A leucine in a loop of the YCII-related domain-containing protein from Cystobacterineae lay at the centre of this site, where the heavy chain (HC) and light chain (LC) of an antibody Fv both reached it. All structures and binding effects described here were predicted by computation, and none was measured.

Target sequence: MPSSLFFARLVPNRPDFPLSMTADEQATMRAHGEFLQGQFAAGTLVVAGPVLDPAGVFGMAVFEAESLDEVHRLLERDPARAVGRYEVASMGPSIVRPARPAGS

Starting design: VH: EVQLVQSGAEVKKPGESLKISCKGSGYTNTISSDGWVRQMPGKGLEWMGIIFSISSDIRYSPSFQGQVTISADKSITTAYLQWSSLKASDTAMYYCARLELKDKYTPLHWGQGTLVTVSS VL: DIVMTQTPLSSPVTLGQPASISCRSSQSLLNFWLHTSLYWLQQRPGQPPRLLIYEVSNRASGVPDRFSGSGAGTDFTLKISRVEAEDVGVYYCMQAYASPYTFGGGTKVEIK

This is the structural model for those sequences.
């Protein structure tokens, strides 16, 4: 079954979130990181990281899934929904680098 | 190369108002916060509060809430610290400090300080 | 508020000898990006503070390599491998992990 790629943007509830986090918000973000690591290990997460846009930081992730609805259901489980919202879209034809050999 | 230049030393009497400034340069296209730090004579450093560059939210440390006003004018990259009625206990050195969100790290920059002396 | 505890309060040292300053936070400073928001500042007599070390172990621009930082979690150390006369001053640790940011109480380094 061919998989597709989906772009996800996590928009924090405020644009200066990384500099202004409370201790509780830091704990939420640690749980978010654990969620993403689980998706990476499962093969559904291709890449994720913060985008340091001067207008406000947002998170980005690329997921491999069979449908957009599958990505939406997956993201319902992300603890980061307490501190931001997701915007998700299908990606068109993509160029992806092959995975690097382990232990190199 | 961020530089922070503060307004000059002030000699004031109790009850007078005061607004001191911190003008930044070399700052572009980063998410940052501008904060004020008090150092009472012979004492350590204490954060008074911070203002965030994009949201303009202000977070005061509890002991300074209601005692000072922090503000900024983004058009001239300047942060301000203001008292409506100075007390002798406000005599101190006041520093501005800027924390910037960079790729992978968060550098911290300091102004030269503004000495405020409040005496009869 | 995160409490930052520095020891010693004063560190008299012979020129050319090492100095070591400890800082302990009341909770972990490791953030989501696996960076630890712990800073070391130097304040020479009569001068503003300046950044020495950011995020535990990274020297700021222009800081000599005789300064080094280490630590993890809640326990952090600043070391000066060979103290020079220009190193006299007060050293502070600071956390920028959670608002409000807080400083340690300071450690005075002086030549004996």
């Amino acid at each position: 079954m061919p998989s597709s790629l989906f772009f996800a943007r996590l928009v924090p509830n405020r644009p200066d979130f990384p500099l202004s986090m409370t201790a509780d918000e830091q704990a939420t973000m640690r749980a978010h990181g654990e969620f993403l690591q689980g998706q990476f290990a499962a093969g559904t997460l291709v890449v994720a990281g913060p985008v340091l846009d001067p207008a406000g930081v947002f998170g980005m992730a690329v997921f491999e899934a069979e449908s957009l609805d599958e990505v939406h259901r997956l993201l319902e489980r992300d603890p980061a929904r307490a501190v931001g919202r997701y915007e998700v879209a299908s990606m068109g034809p993509s160029i992806v680098r092959p995975a690097r050999p382990a232990g190199s | 190369e961020v530089q922070l230049v503060q307004s000059g030393a002030e000699v004031k009497k109790p009850g007078e108002s005061l607004k001191i400034s911190c003008k930044g340069s070399g700052y572009t296209n980063t998410i940052s916060s501008d904060g004020w730090v008090r150092q009472m004579p012979g004492k350590g450093l204490e954060w008074m509060g911070i203002i965030f560059s994009i949201s303009s939210d202000i977070r005061y440390s509890p002991s300074f809430q209601g005692q000072v006003t922090i503000s900024a004018d983004k058009s001239i990259t300047t942060a301000y610290l203001q008292w409506s009625s100075l007390k002798a206990s406000d005599t101190a050195m006041y520093y501005c400090a800027r924390l910037e969100l960079k790729d992978k790290y968060t550098p911290l920059h300091w102004g030269q300080g503004t000495l405020v002396t409040v005496s009869s | 508020d995160i409490v930052m505890t520095q020891t010693p309060l004063s560190s008299p040292v012979t020129l050319g000898q090492p100095a070591s300053i400890s800082c302990r936070s009341s909770q972990s400073l490791l953030n989501f990006w696996l960076h630890t928001s712990l800073y070391w500042l130097q304040q020479r007599p009569g001068q503003p503070p300046r950044l020495l070390i950011y995020e535990v172990s990274n020297r700021a621009s222009g800081v000599p390599d005789r300064f080094s930082g280490s630590g993890a979690g809640t326990d952090f150390t600043l070391k000066i491998s060979r103290v020079e006369a220009e190193d006299v001053g007060v050293y502070y640790c600071m956390q920028a992990y959670a608002s409000p940011y807080t400083f340690g109480g300071g450690t005075k380094v002086e030549i004996k």

Numbering runs sequentially along each chain. Binder residues carry HC or LC, and all others belong to the target. At the start, that leucine, L19, touched HC F52, HC L99 and HC L101, while its backbone accepted a hydrogen bond from LC Y101. The HC also covered P15, D16 and the loop from L52 to V57, and the LC met the helix bearing Q26, M29 and R30.

HC F52I+I54L ranked lower than the start, which remained the working design. In CDR-H2, the phenylalanine had rested against D16, L19 and S20, and the isoleucine against P15 and A55. The mutant could not be placed reliably, so no new contacts were available to explain why these hydrophobic exchanges fared poorly.

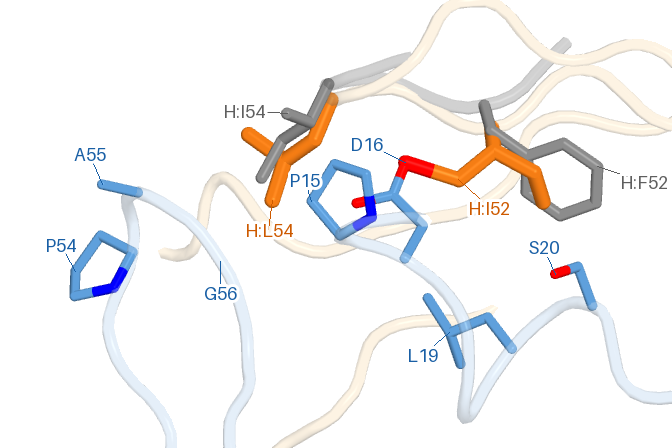
HC F52I+I54L near target P15, D16, L19 and A55, with old side chains in gray, new ones in orange and target residues in blue. In every panel, a dashed line is a polar contact in that particular model; the discussion ignores those that don't recur across predictions.

HC S33Y+L101F was predicted to bind far more weakly. HC S33 in CDR-H1 had only grazed L19, whereas HC L101 in CDR-H3 had fitted against P18, L19 and L52. No trustworthy pose emerged. Added aromatic bulk may have crowded L19, though neither substitution could be blamed alone.

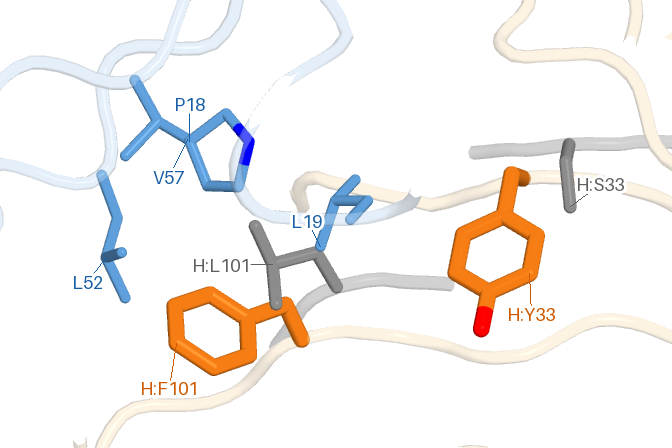
HC S33Y+L101F beside target P18, L19, L52 and V57.

HC N29S scored about level with the working design and was not kept. This CDR-H1 asparagine had touched P54, while serine found no lasting partner, and HC D57 moved near the like-charged D16. The asparagine's contact appeared dispensable.

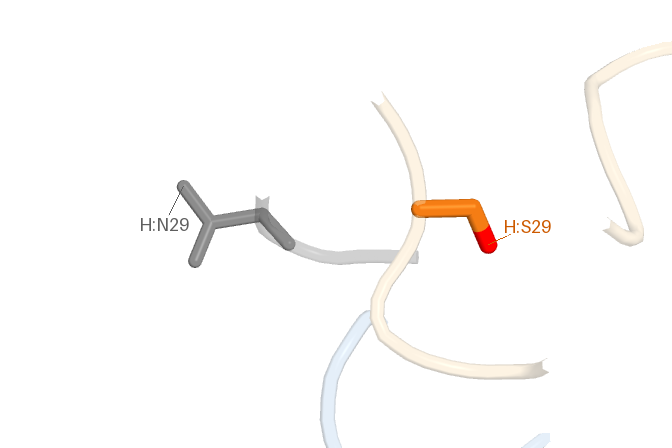
HC N29S, with the old binder laid onto the new pose.

HC L101D was expected to hurt. It put a carboxylate where leucine had met P18, L19 and L52, and the resulting pose was uncertain. Burying a charge among those nonpolar side chains would probably cost hydration with little in return.

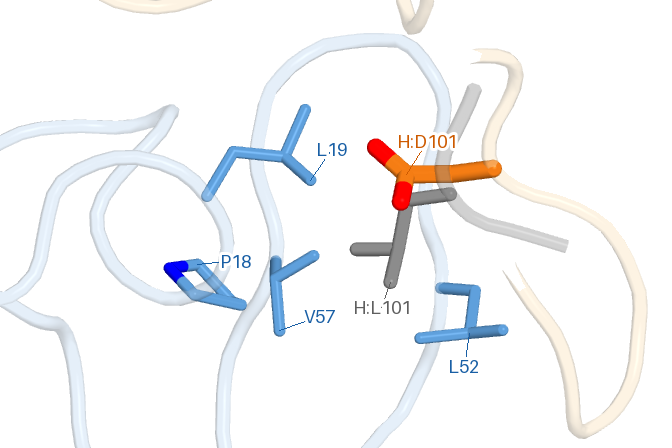
HC L101D laid onto the earlier design's pose, near target P18, L19 and L52.

HC F52V+I54L ranked higher and became the working design. Valine kept the contacts with D16 and L19 but gave up S20. Leucine retained P15 and A55, reached D16 and hydrogen-bonded to it through the backbone, as did HC S53. Elsewhere, LC F32 gained a backbone bond to Q26 and LC W33 reached L52, while HC R59 lost its bond to S20. This mutant differed from HC F52I+I54L only at HC position 52, suggesting that valine fitted where isoleucine's extra carbon did not. Because the larger phenylalanine had also been accommodated, shape probably mattered more than size.

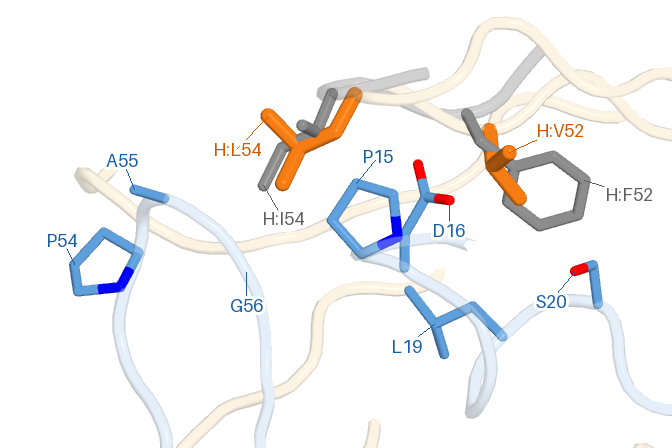
HC F52V+I54L with target P15, D16, L19, S20 and A55.

HC L54F+D103L scored below the new working design. Phenylalanine failed to hold the leucine's contacts with P15, D16 and A55, and the backbone bonds from HC S53 and HC S55 to D16 disappeared. In CDR-H3, HC L103 settled against L52, which the aspartate had scarcely reached. The losses around D16 plausibly outweighed that gain, although the substitutions were not tested separately.

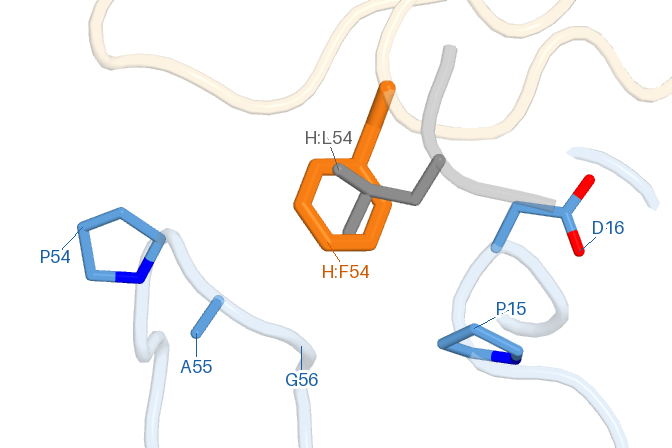
HC L54F near target P15, D16 and A55.

With HC L101S, predicted binding was far weaker. Leucine had lain against L19 and L52, and the serine mutant had no dependable pose. Together with the aspartate result, this suggested that the patch needed nonpolar bulk, which a short polar side chain could not supply even when uncharged.

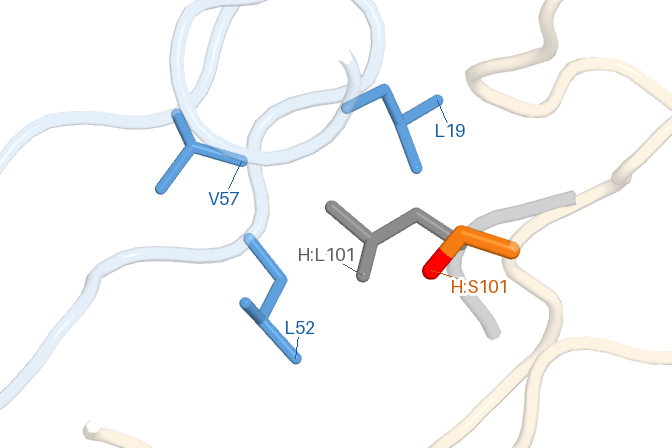
HC L101S beside target L19, L52 and V57.

HC S33Y+V52R ranked far lower. Serine and valine had both touched L19, with valine also against D16, and the mutant's placement was unresolved. Arginine might in principle pair with D16, but these large side chains probably lacked room. Both mutants containing HC S33Y fared badly, though each carried another substitution.

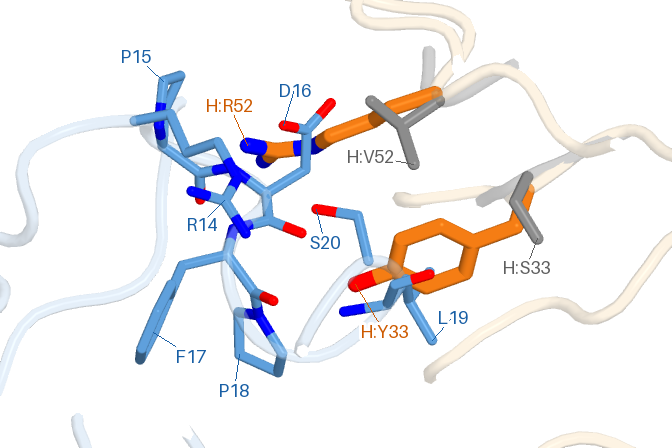
HC S33Y+V52R laid onto the earlier design's pose, along the target loop from R14 to S20.

LC L30E was predicted to bind far more tightly and was carried forward. The CDR-L1 leucine had made a backbone hydrogen bond to R30, yet glutamate made no persistent contact. Across the interface, HC T30 came against P54, HC I31 formed a backbone-to-backbone bond with P54, and LC W33 reached P12. HC S53 lost its bond to D16, and LC F32 lost its M21 contact and its bond to Q26. These shifts did not clearly explain so large a gain. Longer-range attraction to the positive R30 was one possible contribution.

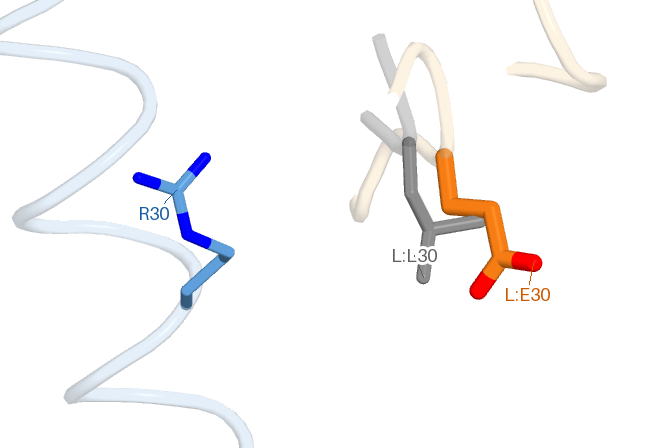
LC L30E and target R30.

LC N31S left the ranking essentially unchanged and was set aside. Asparagine and serine alike only brushed Q26. LC E30 gained a backbone bond to R30, LC F32 exchanged M29 for Q37, and LC W33 reached H32. The recently gained P54 contacts vanished, which argued against their being the sole reason for the preceding gain.

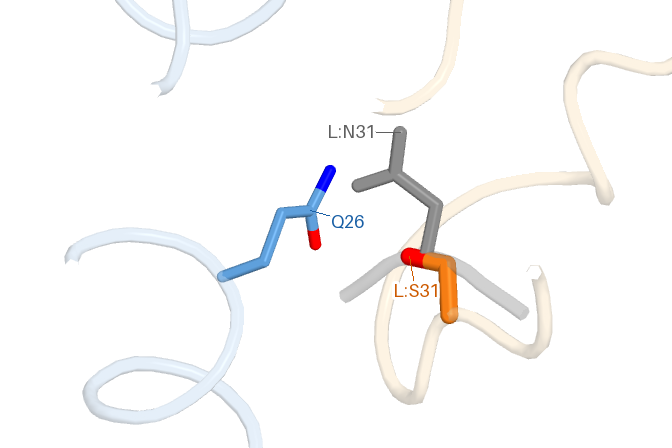
LC N31S next to target Q26.

HC K104R + LC Y101F was expected to hurt. Lysine and arginine were equally marginal against L52. In CDR-L3, removing the tyrosine hydroxyl eliminated the hydrogen bond to the L19 backbone and left phenylalanine against S20. HC V52 also lost L19, and the P54 contacts of HC T30 and HC I31 were disrupted. The missing hydroxyl was the likelier cause, but it was not isolated.

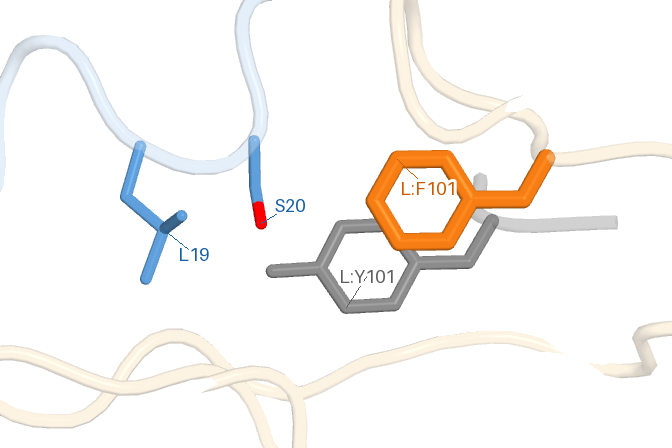
LC Y101F with target L19 and S20.

LC L34V+S99Q ranked about even with the working design, which stayed in place. Valine fell short of P18 and L52, where leucine had rested. Glutamine preserved the serine's backbone bond with M21 and added packing against S20 and M21. The HC gained contacts at R14, D16 and S20 while losing some at P54 and L19, so the effects may have cancelled.

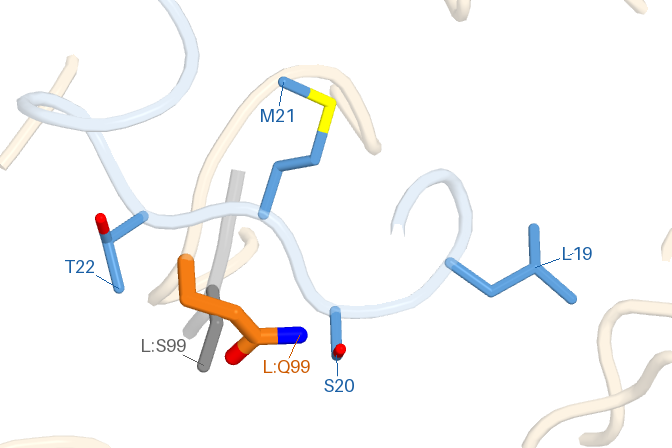
LC S99Q beside target S20, M21 and T22.

HC S53N was expected neither to help nor to hurt, and was not adopted. Both side chains sat at the fringe of D16 and no other contact changed, consistent with a side chain that contributed little.

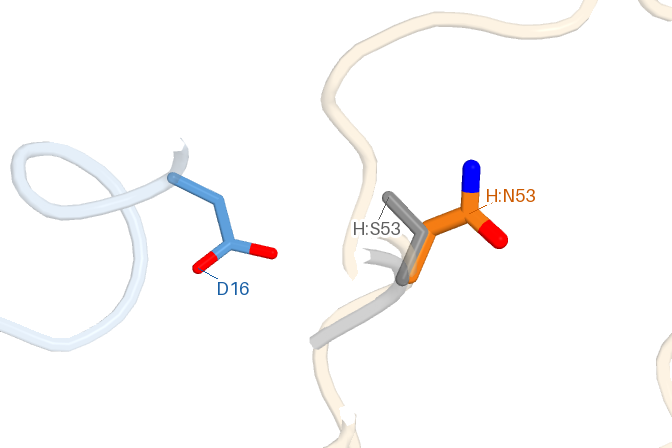
HC S53N near target D16.

HC D57M + LC S99T scored above the working design and replaced it. In CDR-H2, methionine traded the aspartate's salt bridge with R14 for packing against that arginine. Threonine kept the backbone-to-backbone bond with M21 and added a side-chain bond to the same backbone. HC R59 regained its bond to S20 and formed a salt bridge with E25, and LC A98 met A23, although HC S33 lost L19. Exposed salt bridges often contribute little, which may have made the trade affordable, but the credit belonged to the pair.

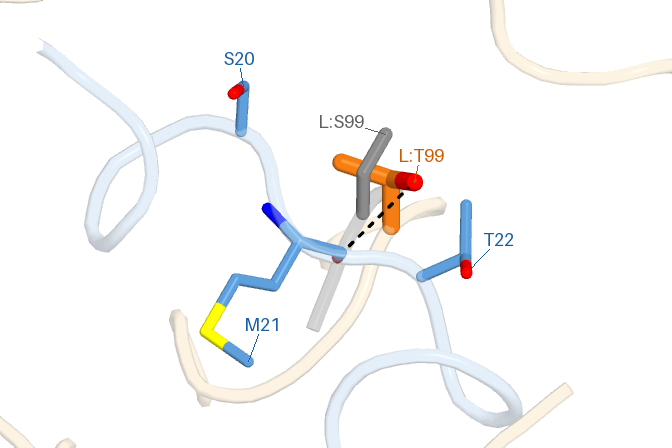
LC S99T alongside target S20, M21 and T22.

LC F32D+A98P ranked far lower. The CDR-L1 phenylalanine had covered M29, H32, L36 and P50. Aspartate kept only M29 of these and hydrogen-bonded to the R30 backbone. Proline extended the alanine's A23 contact to T22 and Q26, but neighbouring LC Y97 lost its bonds to Q26 and R30, and the salt bridge from HC R59 to E25 broke. Uncovering a largely nonpolar patch, constraining CDR-L3, or both could have been responsible.

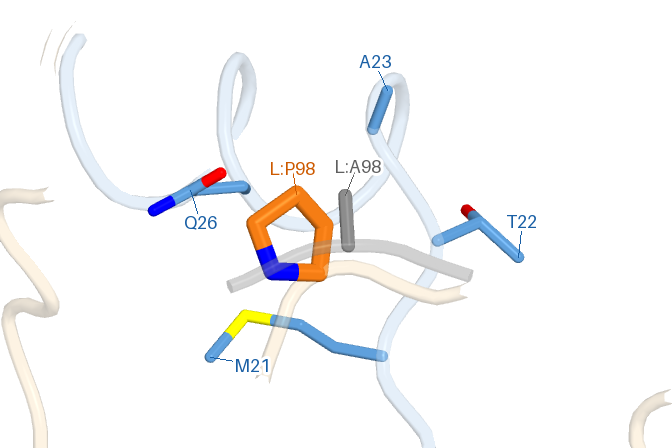
LC A98P near target T22, A23 and Q26.

For LC N31H+L34I, predicted binding was about the same, and the working design stood. Where asparagine had hardly reached Q26, histidine lay against P18 and Q26, hydrogen-bonding to Q26 and to the P18 backbone. Isoleucine held L52 but lost the leucine's contact with P18. The richer set of contacts brought no evident net benefit.

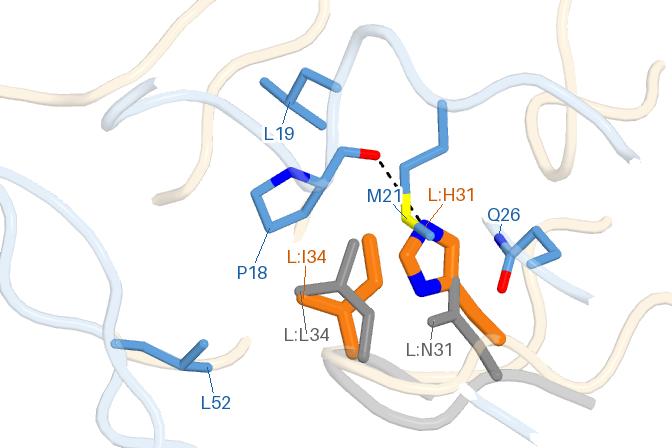
LC N31H+L34I with target P18, Q26 and L52.

The best design overall combined HC F52V+I54L+D57M with LC L30E+S99T. It ranked far above the start, and its interface was modelled with confidence.

Final design: VH: EVQLVQSGAEVKKPGESLKISCKGSGYTNTISSDGWVRQMPGKGLEWMGIIVSLSSMIRYSPSFQGQVTISADKSITTAYLQWSSLKASDTAMYYCARLELKDKYTPLHWGQGTLVTVSS VL: DIVMTQTPLSSPVTLGQPASISCRSSQSLENFWLHTSLYWLQQRPGQPPRLLIYEVSNRASGVPDRFSGSGAGTDFTLKISRVEAEDVGVYYCMQAYATPYTFGGGTKVEIK

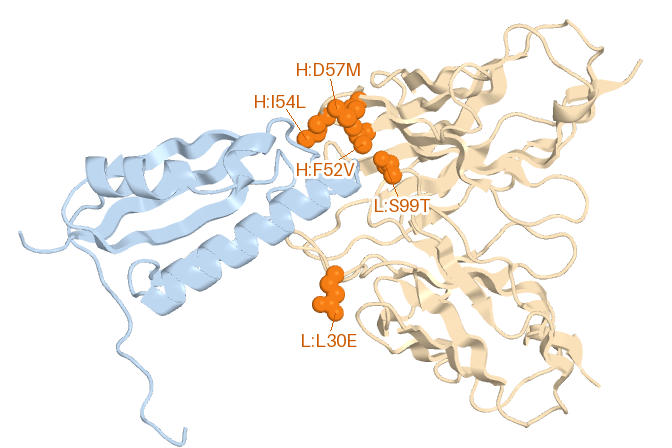
The whole final complex, with the target in pale blue, the binder in pale orange and side chains that differ from the start as orange spheres.

The predictions favored moderately sized aliphatic side chains against the target's loops: leucine at HC 101 by L52, valine at HC 52 against D16 and L19, and leucine at HC 54 against P15 and A55. Aromatic LC F32 and LC W33 covered the surface around M29 and P50. Hydrogen bonds completed the interface, from HC L54 and HC S55 to D16, from LC Y101 to the L19 backbone, and from LC Y97 to Q26 and R30. Glutamate was strongly preferred to leucine at LC 30, and HC M57 with LC T99 was favored as a pair. HC 29, HC 53, LC 31 and LC 34 tolerated the substitutions tried.

The clearest thing to avoid was a short polar or acidic residue at HC 101. On the evidence of paired substitutions, the predictions also disfavored aromatics at HC 33, HC 54 and HC 101, isoleucine or arginine at HC 52, loss of the LC Y101 hydroxyl, and aspartate at LC 32 combined with proline at LC 98.